# Reading a nanobody interface against a bacterial cupin

The target is a cupin from Burkholderiales, a member of a protein family known for its β-barrel fold. The sequence used here may be a single domain of the protein.

Target sequence: MDIEAFKRKLIADGYLEIVEKTIEPNHVIDLHSHPYDVRALVLAGSATIACSGEAPRVYQAGDILEVEAGREHTEHYGPDGYSFLVGRRHRG

The binder was a nanobody (VHH) of 122 residues, numbered sequentially along the chain rather than by an antibody scheme.

Starting binder: QVQLQESGGGLVQAGGSLRLSCAVSGSISNMEFMDWYRQAPGKQRELVASLSSSGSTEYADSVKGRFTITRDNAKNTVYLQMNSLKPEDTAVYYCHAISLRGGTIYRVQHYWGQGTQVTVSS

The two are predicted to dock like this:
Amino acid sequence: MDIEAFKRKLIADGYLEIVEKTIEPNHVIDLHSHPYDVRALVLAGSATIACSGEAPRVYQAGDILEVEAGREHTEHYGPDGYSFLVGRRHRG
Amino acid sequence: QVQLQESGGGLVQAGGSLRLSCAVSGSISNMEFMDWYRQAPGKQRELVASLSSSGSTEYADSVKGRFTITRDNAKNTVYLQMNSLKPEDTAVYYCHAISLRGGTIYRVQHYWGQGTQVTVSS
Repeated sequence: MDIEAFKRKLIADGYLEIVEKTIEPNHVIDLHSHPYDVRALVLAGSATIACSGEAPRVYQAGDILEVEAGREHTEHYGPDGYSFLVGRRHRG
Repeated sequence: QVQLQESGGGLVQAGGSLRLSCAVSGSISNMEFMDWYRQAPGKQRELVASLSSSGSTEYADSVKGRFTITRDNAKNTVYLQMNSLKPEDTAVYYCHAISLRGGTIYRVQHYWGQGTQVTVSS
């Protein structure tokens, strides 16, 4: 899925905030949650995302990550950093 | 405040051509997507053509090869060239735009025109 098609789908599904992010190599974000749904397209690098109650999953360029509002998770970013386009959908 | 104003609709015989225009009161270069939709009586509004900020186009299968979306940034205007028109193309045509506004976080904004009637007689 190219970036323009991904943006079109985000907008159609109600993801009305869009963020481009870059994360430094080997960065770790401890267990947390956010009050909005996240859908992200990985542009470069890798991350391991572990949602509570589930096995960790590795995401690489071209993968789509989804984390629902309130879902607790950890983030472990790979040695090449991480670049991604993130849509946020706020619950009304 | 961005406003969209369609023009160029009217009555045309089957096989004919029309060009719709959508004048944008703001800068068209700030739009991530510019689209044309149409709605026939009793039907849901459907996407007809889409033009992205990078110049990529998409068309509904029913109009592919007959309709062309273009833009003129200097005039802040988007066009829909409609050739080989069929009675099935009869509808109100709407201009639609999506902008991404902001610095760190882009907020999606939707803009709609009021529509222009296209009627294709057999």

The site had two parts. A helical stretch of the target offered the charged E4, K7 and R8 and the hydrophobic I11, while a strand offered L16, E17, I18 and V19. In the starting design, CDR1 and CDR2 faced the helix, and CDR3 reached I11 and ran along the strand.

Every structure and outcome here was computed, not measured, so changes in binding reflect a model's view of each interface. Each candidate was made from the best design so far, the incumbent, and compared with it.

## 1. D35G and R107S

D35G and R107S on the binder: predicted binding fell sharply. D35 in CDR1 had formed a salt bridge with the target's R8, and R107 in CDR3 had formed one with E17. Neither glycine nor serine can supply those charges, and the model could no longer place the binder reliably. Since the changes came together, their shares of the loss are unknown.

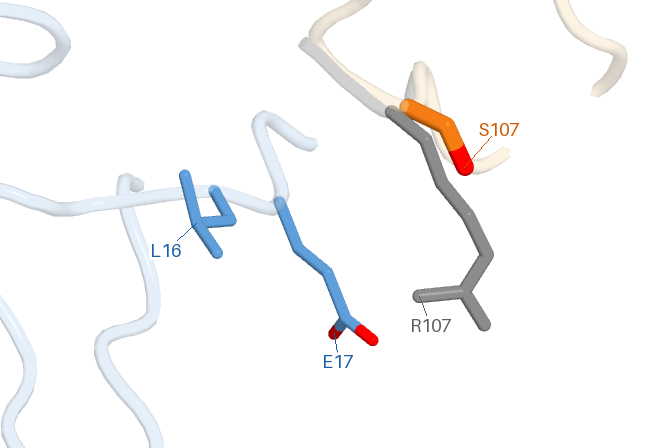
R107S beside the target's L16 and E17, with the old side chain in gray, the new one in orange and target residues in blue. The close-ups each come from a single predicted structure, whose polar contacts are dashed; some don't hold up in repeat predictions, and the text doesn't count them.

## 2. S50Q

S50Q likely left complex formation unaffected. The CDR2 serine had hydrogen-bonded to the target's R8, whereas the longer glutamine rested against it. Elsewhere, the binder's L100 lost touch with I18. The position seemed to tolerate either polar side chain, and the incumbent stayed.

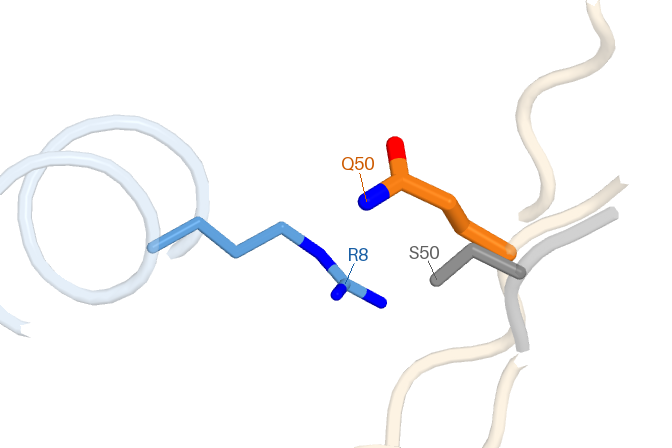
S50Q next to the target's R8.

## 3. I98W

Next came I98W, which was predicted to hurt binding badly. I98 in CDR3 had sat against the target's I11, a natural pairing of aliphatic side chains. With tryptophan there, no dependable complex emerged. Its broad, rigid rings may have needed more room than the spot offered.

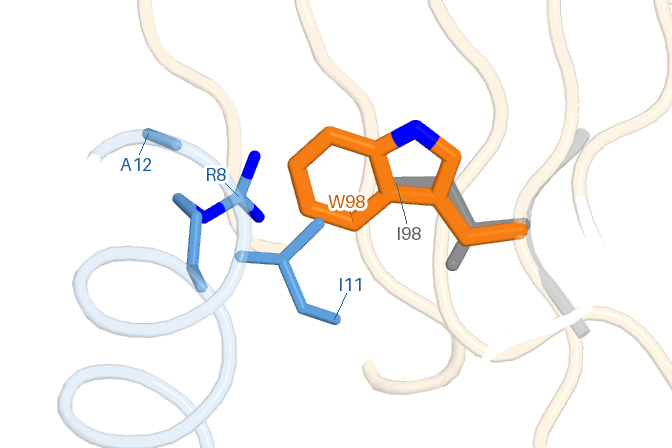
I98W with the target's R8, I11 and A12.

## 4. E32N and S53K

E32N and S53K on the binder: predicted binding went down. E32 in CDR1 had made a salt bridge with the target's K7, and S53 in CDR2 had only grazed E4. The candidate's placement was uncertain. Losing the acid opposite K7 is a plausible cause, but this pair could not separate that from the effect of the new lysine.

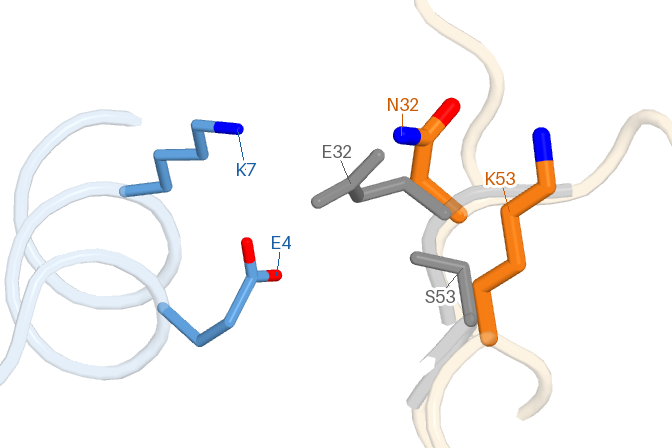
E32N and S53K near the target's E4 and K7.

## 5. I105E

I105E likely made little difference to complex formation. The CDR3 isoleucine had lain across the target's E17 and V19, while glutamate found no lasting partner. Meanwhile, the binder's Y106 shifted its side-chain contact from I18 to V19. The isoleucine's contribution therefore looked small or replaceable, though the incumbent kept it.

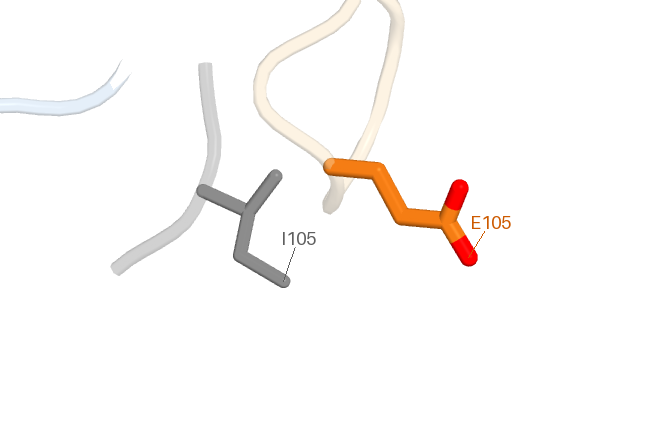
I105E, with the old binder laid onto the new pose and no target residue close enough to draw.

## 6. I98F

Consider I98F, which was expected to weaken binding greatly. Like tryptophan, phenylalanine replaced the isoleucine beside the target's I11 and left the model without a trustworthy arrangement. Both aromatics are hydrophobic, so the trouble was probably their size or shape.

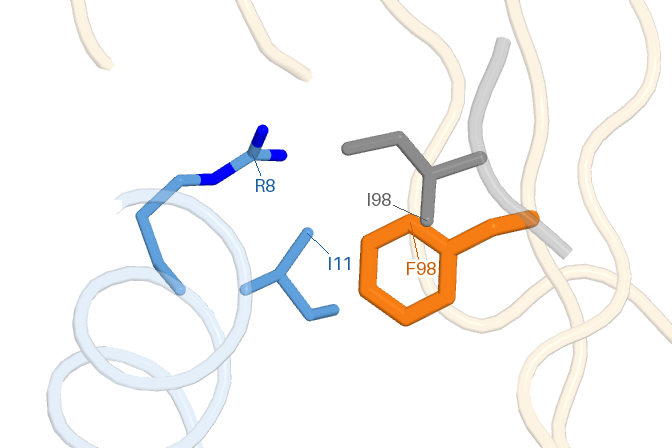
I98F with the target's R8 and I11.

## 7. V108L

V108L on the binder: computed binding dropped steeply. V108 in CDR3 had nestled among the target's I11, L16 and I18, with a backbone hydrogen bond to L16. Leucine adds just one carbon and branches farther out, yet the binder's position became unclear. This hydrophobic patch apparently left little room for extra length.

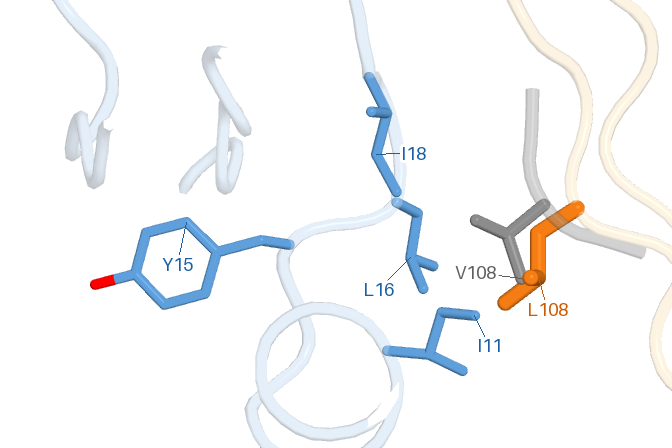
V108L among the target's I11, Y15, L16 and I18.

## 8. F33T and S52R

F33T with S52R likely disfavored complex formation, and strongly. F33 in CDR1 had covered the target's R8 and I11, and S52 in CDR2 had hydrogen-bonded to E4. Threonine removed a broad ring, while arginine put a long chain where a small hydroxyl had fitted. Either could explain why the model found no convincing complex.

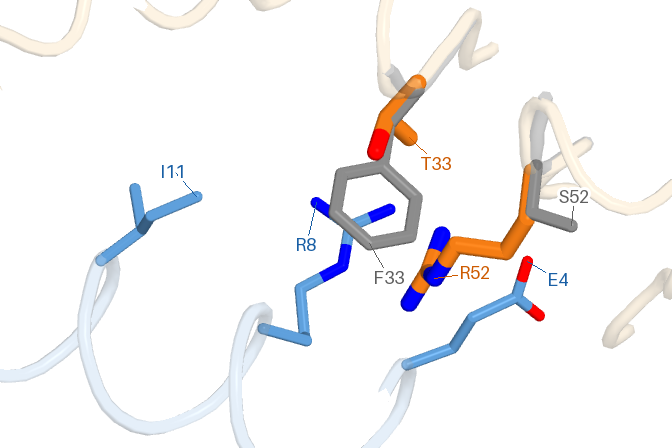
F33T and S52R near the target's E4, R8 and I11, with the variant laid onto the earlier design's pose.

## 9. Y106L

Then came Y106L, which was predicted to help binding. Tyrosine and leucine at this CDR3 position both made a backbone hydrogen bond with the target's I18 and leaned on its side chain, so the contacts alone do not explain the gain. An aliphatic side chain may simply have fitted I18 more neatly. Y106L joined the incumbent.

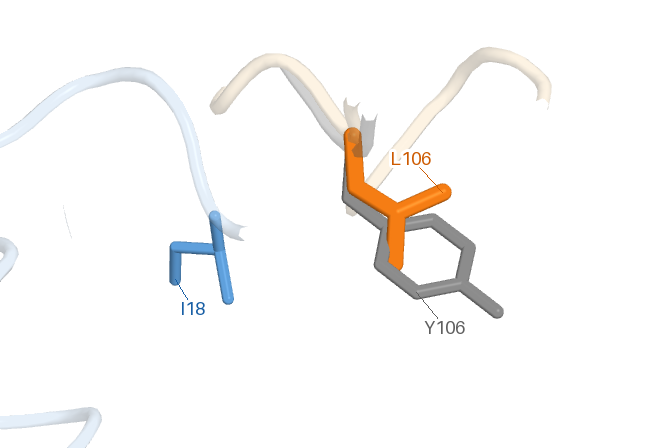
Y106L against the target's I18.

## 10. V108I

V108I on the binder: predicted binding declined. In the new incumbent, V108 touched the target's I11 and L16. Isoleucine kept both, along with the backbone bond to L16, and also reached I18. However, the binder's S54 lost its backbone hydrogen bond to E4. As with leucine, extra bulk seemed unwelcome, perhaps because it nudged the rest of the binder out of place.

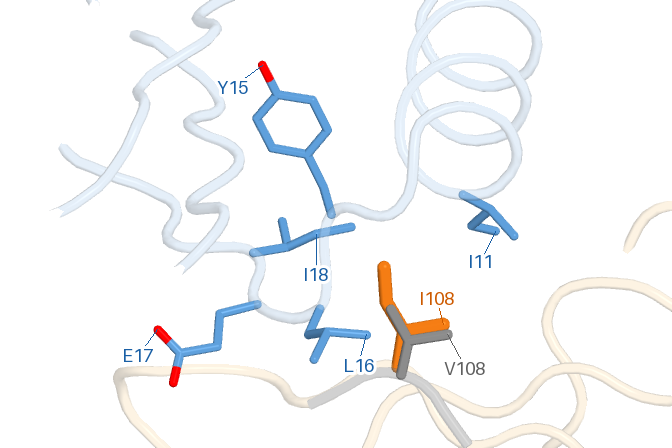
V108I beside the target's I11 and its strand from Y15 to I18.

## 11. F33L

F33L likely worked heavily against complex formation. By now, the binder's F33 lay across the target's E4, K7 and R8. Those residues have charged tips but hydrocarbon stems, which a flat ring can cover. Leucine kept the hydrophobicity without that face, and the model could not settle on a placement, suggesting that shape mattered here.

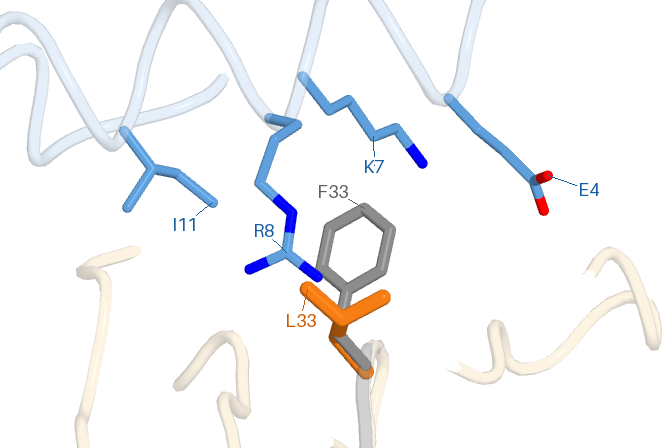
F33L near the target's E4, K7, R8 and I11, with the variant laid onto the earlier design's pose.

## 12. L100V

Take L100V, which was expected to hurt binding. L100 in CDR3 had rested on the target's I18, but the shorter valine only brushed I11 and I18. The binder's E32 and F33 also lost their close packing with K7. Leucine's reach may have helped seat the neighboring CDR1 as well.

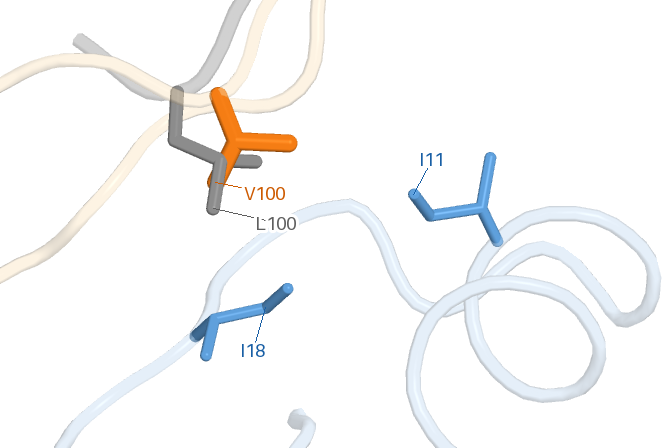
L100V near the target's I11 and I18.

## 13. V108P

V108P on the binder: predicted binding went up. Proline kept valine's contacts with the target's I11 and L16 but, having no amide hydrogen, gave up the backbone bond to L16. The binder's L100 also left I18, and its E32 moved near the like-charged E4.

Those shifts do not explain an improvement. One inference is that proline stayed compact, unlike leucine and isoleucine, while stiffening CDR3 in a useful shape. V108P was carried forward alongside Y106L.

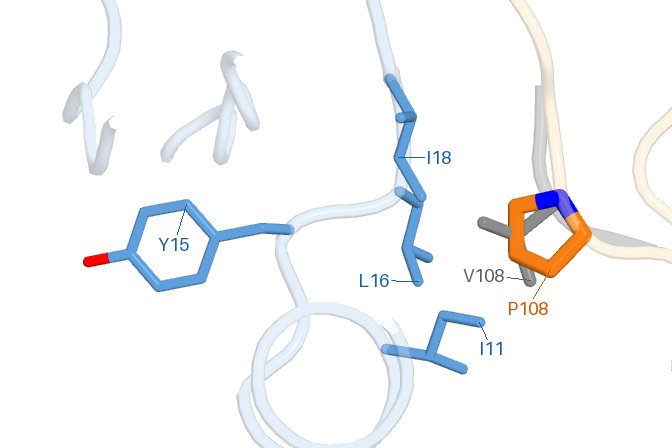
V108P among the target's I11, Y15, L16 and I18.

## 14. S53K and S56K

S53K with S56K likely favored complex formation. Both CDR2 serines had been at the fringe of the target's E4. Now K53 hydrogen-bonded to E4 through the backbone, and K56 reached D2, in a target loop, lying against it and forming a salt bridge.

Added positive charge plausibly suited this acidic corner, although neither lysine was tested alone. S53K had also appeared in candidate 4, with a different partner and a lower predicted result. Both lysines entered the incumbent.

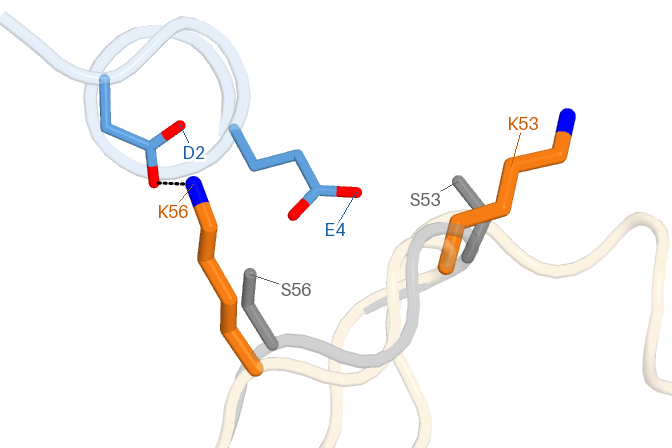
S53K and S56K with the target's D2 and E4.

## 15. T104Q

Next was T104Q, which was not predicted to change binding appreciably. Threonine and glutamine at this CDR3 position each made only glancing contact with the target's I18 and V19. Swapping polar residues at the rim apparently mattered little, and T104 stayed.

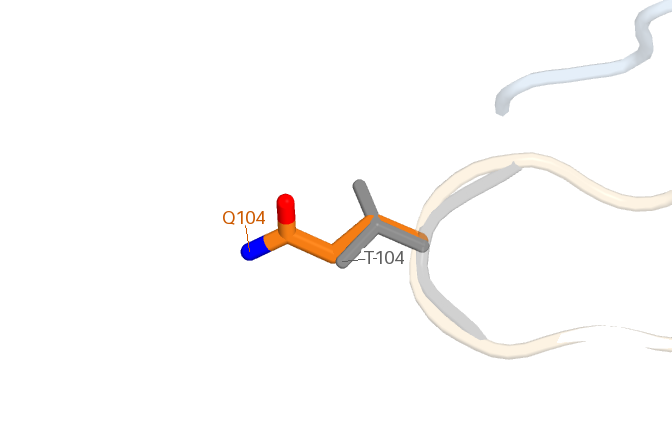
T104Q, with no target residue close enough to draw.

## 16. L106V

L106V on the binder: modelled binding fell a long way. Valine preserved the backbone hydrogen bond with the target's I18 but lost the side-chain contact, and a gained contact between the binder's I98 and I11 did not compensate. Tyrosine and leucine could both reach I18, so valine was probably too short.

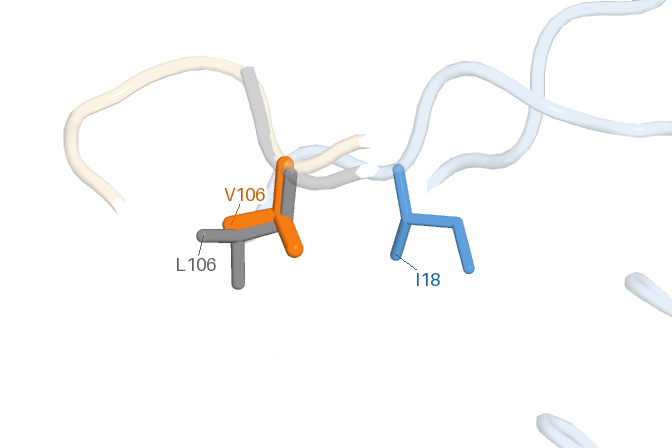
L106V beside the target's I18.

## 17. F33Y and I105F

F33Y with I105F likely set complex formation back severely. The binder's F33 had lain against the target's E4 and R8. Tyrosine kept the R8 contact and hydrogen-bonded to the backbone of both. F105 retained isoleucine's contacts with E17 and V19 and added R88, on a target strand. The binder's Y37 also gained a hydrogen bond to R8, and its I98 met I11.

However, the binder's E32 drew back from K7 and E4, and K53 lost its bond to E4. The new contacts may have come at the price of a poorer seat on the helix, but neither change can be singled out.

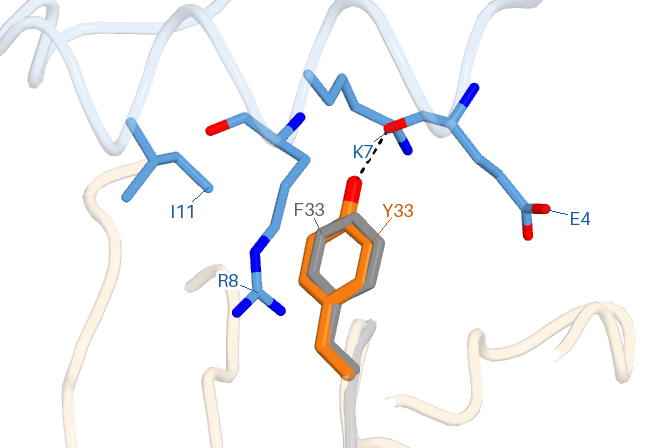
F33Y with the target's E4, K7, R8 and I11.

## 18. K56R

Consider K56R, which was expected to leave binding about the same. Like lysine, arginine lay against the target's D2 and formed a salt bridge with it. Either long, positive side chain seemed to serve at this CDR2 position, and the incumbent kept K56.

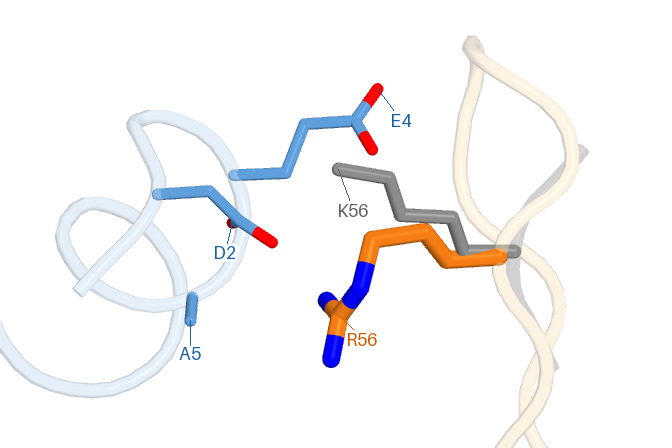
K56R near the target's D2, E4 and A5.

## 19. F33K

F33K on the binder: predicted binding plunged. The ring that had covered the target's E4 and R8 became a flexible, charged chain, and the model produced no reliable complex. Lysine might have paired with E4, but it also faced the positive K7 and R8. Like leucine, it lacked the flat surface this spot appeared to need.

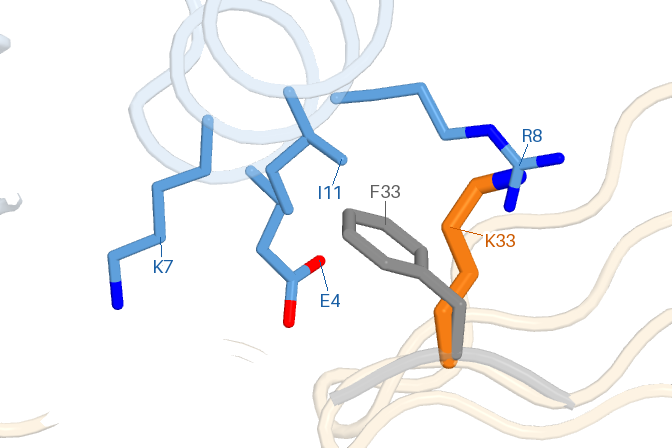
F33K near the target's E4, K7, R8 and I11, with the variant laid onto the earlier design's pose.

## The final design

The best design was candidate 14, carrying S53K, S56K, Y106L and V108P. Its predicted binding was far better than the starting design's, and its interface was modelled with confidence.

Final binder: QVQLQESGGGLVQAGGSLRLSCAVSGSISNMEFMDWYRQAPGKQRELVASLSKSGKTEYADSVKGRFTITRDNAKNTVYLQMNSLKPEDTAVYYCHAISLRGGTILRPQHYWGQGTQVTVSS

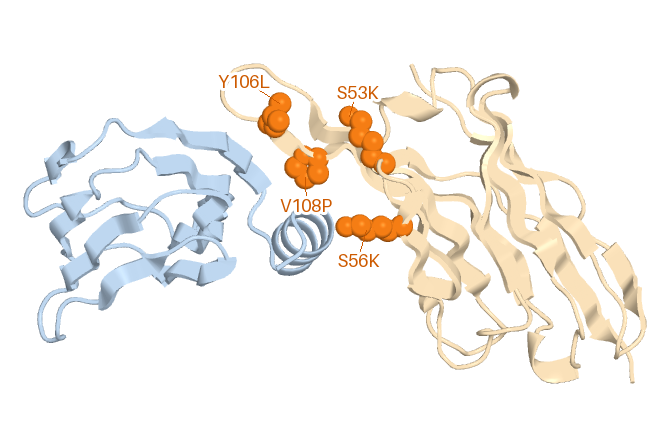
The whole final complex, with the target in pale blue, the binder in pale orange and the side chains that differ from the start as orange spheres.

## What this target wants from a binder

Along the target's helix, the predictions favor a phenylalanine at binder position 33, lying over E4 and R8 and surrounded by complementary polar groups. In the final model, the binder's E32 paired with K7, D35 paired with R8, and S52 and S54 hydrogen-bonded to E4. Lysines at 53 and 56 were favored as a pair near the target's D2 and E4, with arginine about as good at 56.

Along the strand, the predictions favor closely sized hydrophobic residues in CDR3: leucine at 106, reaching the target's I18 while their backbones bond, and a compact proline at 108, against I11 and L16. The binder's R107 supplied a salt bridge to E17. Isoleucine was preferred at 98, and leucine at 100, which finally rested against the target's K7. Binder positions 50, 104 and 105 each tolerated a substitution.

The predictions argue against aromatics at 98, leucine or isoleucine at 108, valine at 100 or 106, and replacing F33. Removing the binder's salt bridges also looks risky, though that was only tried in paired changes. Throughout, added contacts were no guarantee of better predicted binding, and the size and shape of a side chain were often the better guide.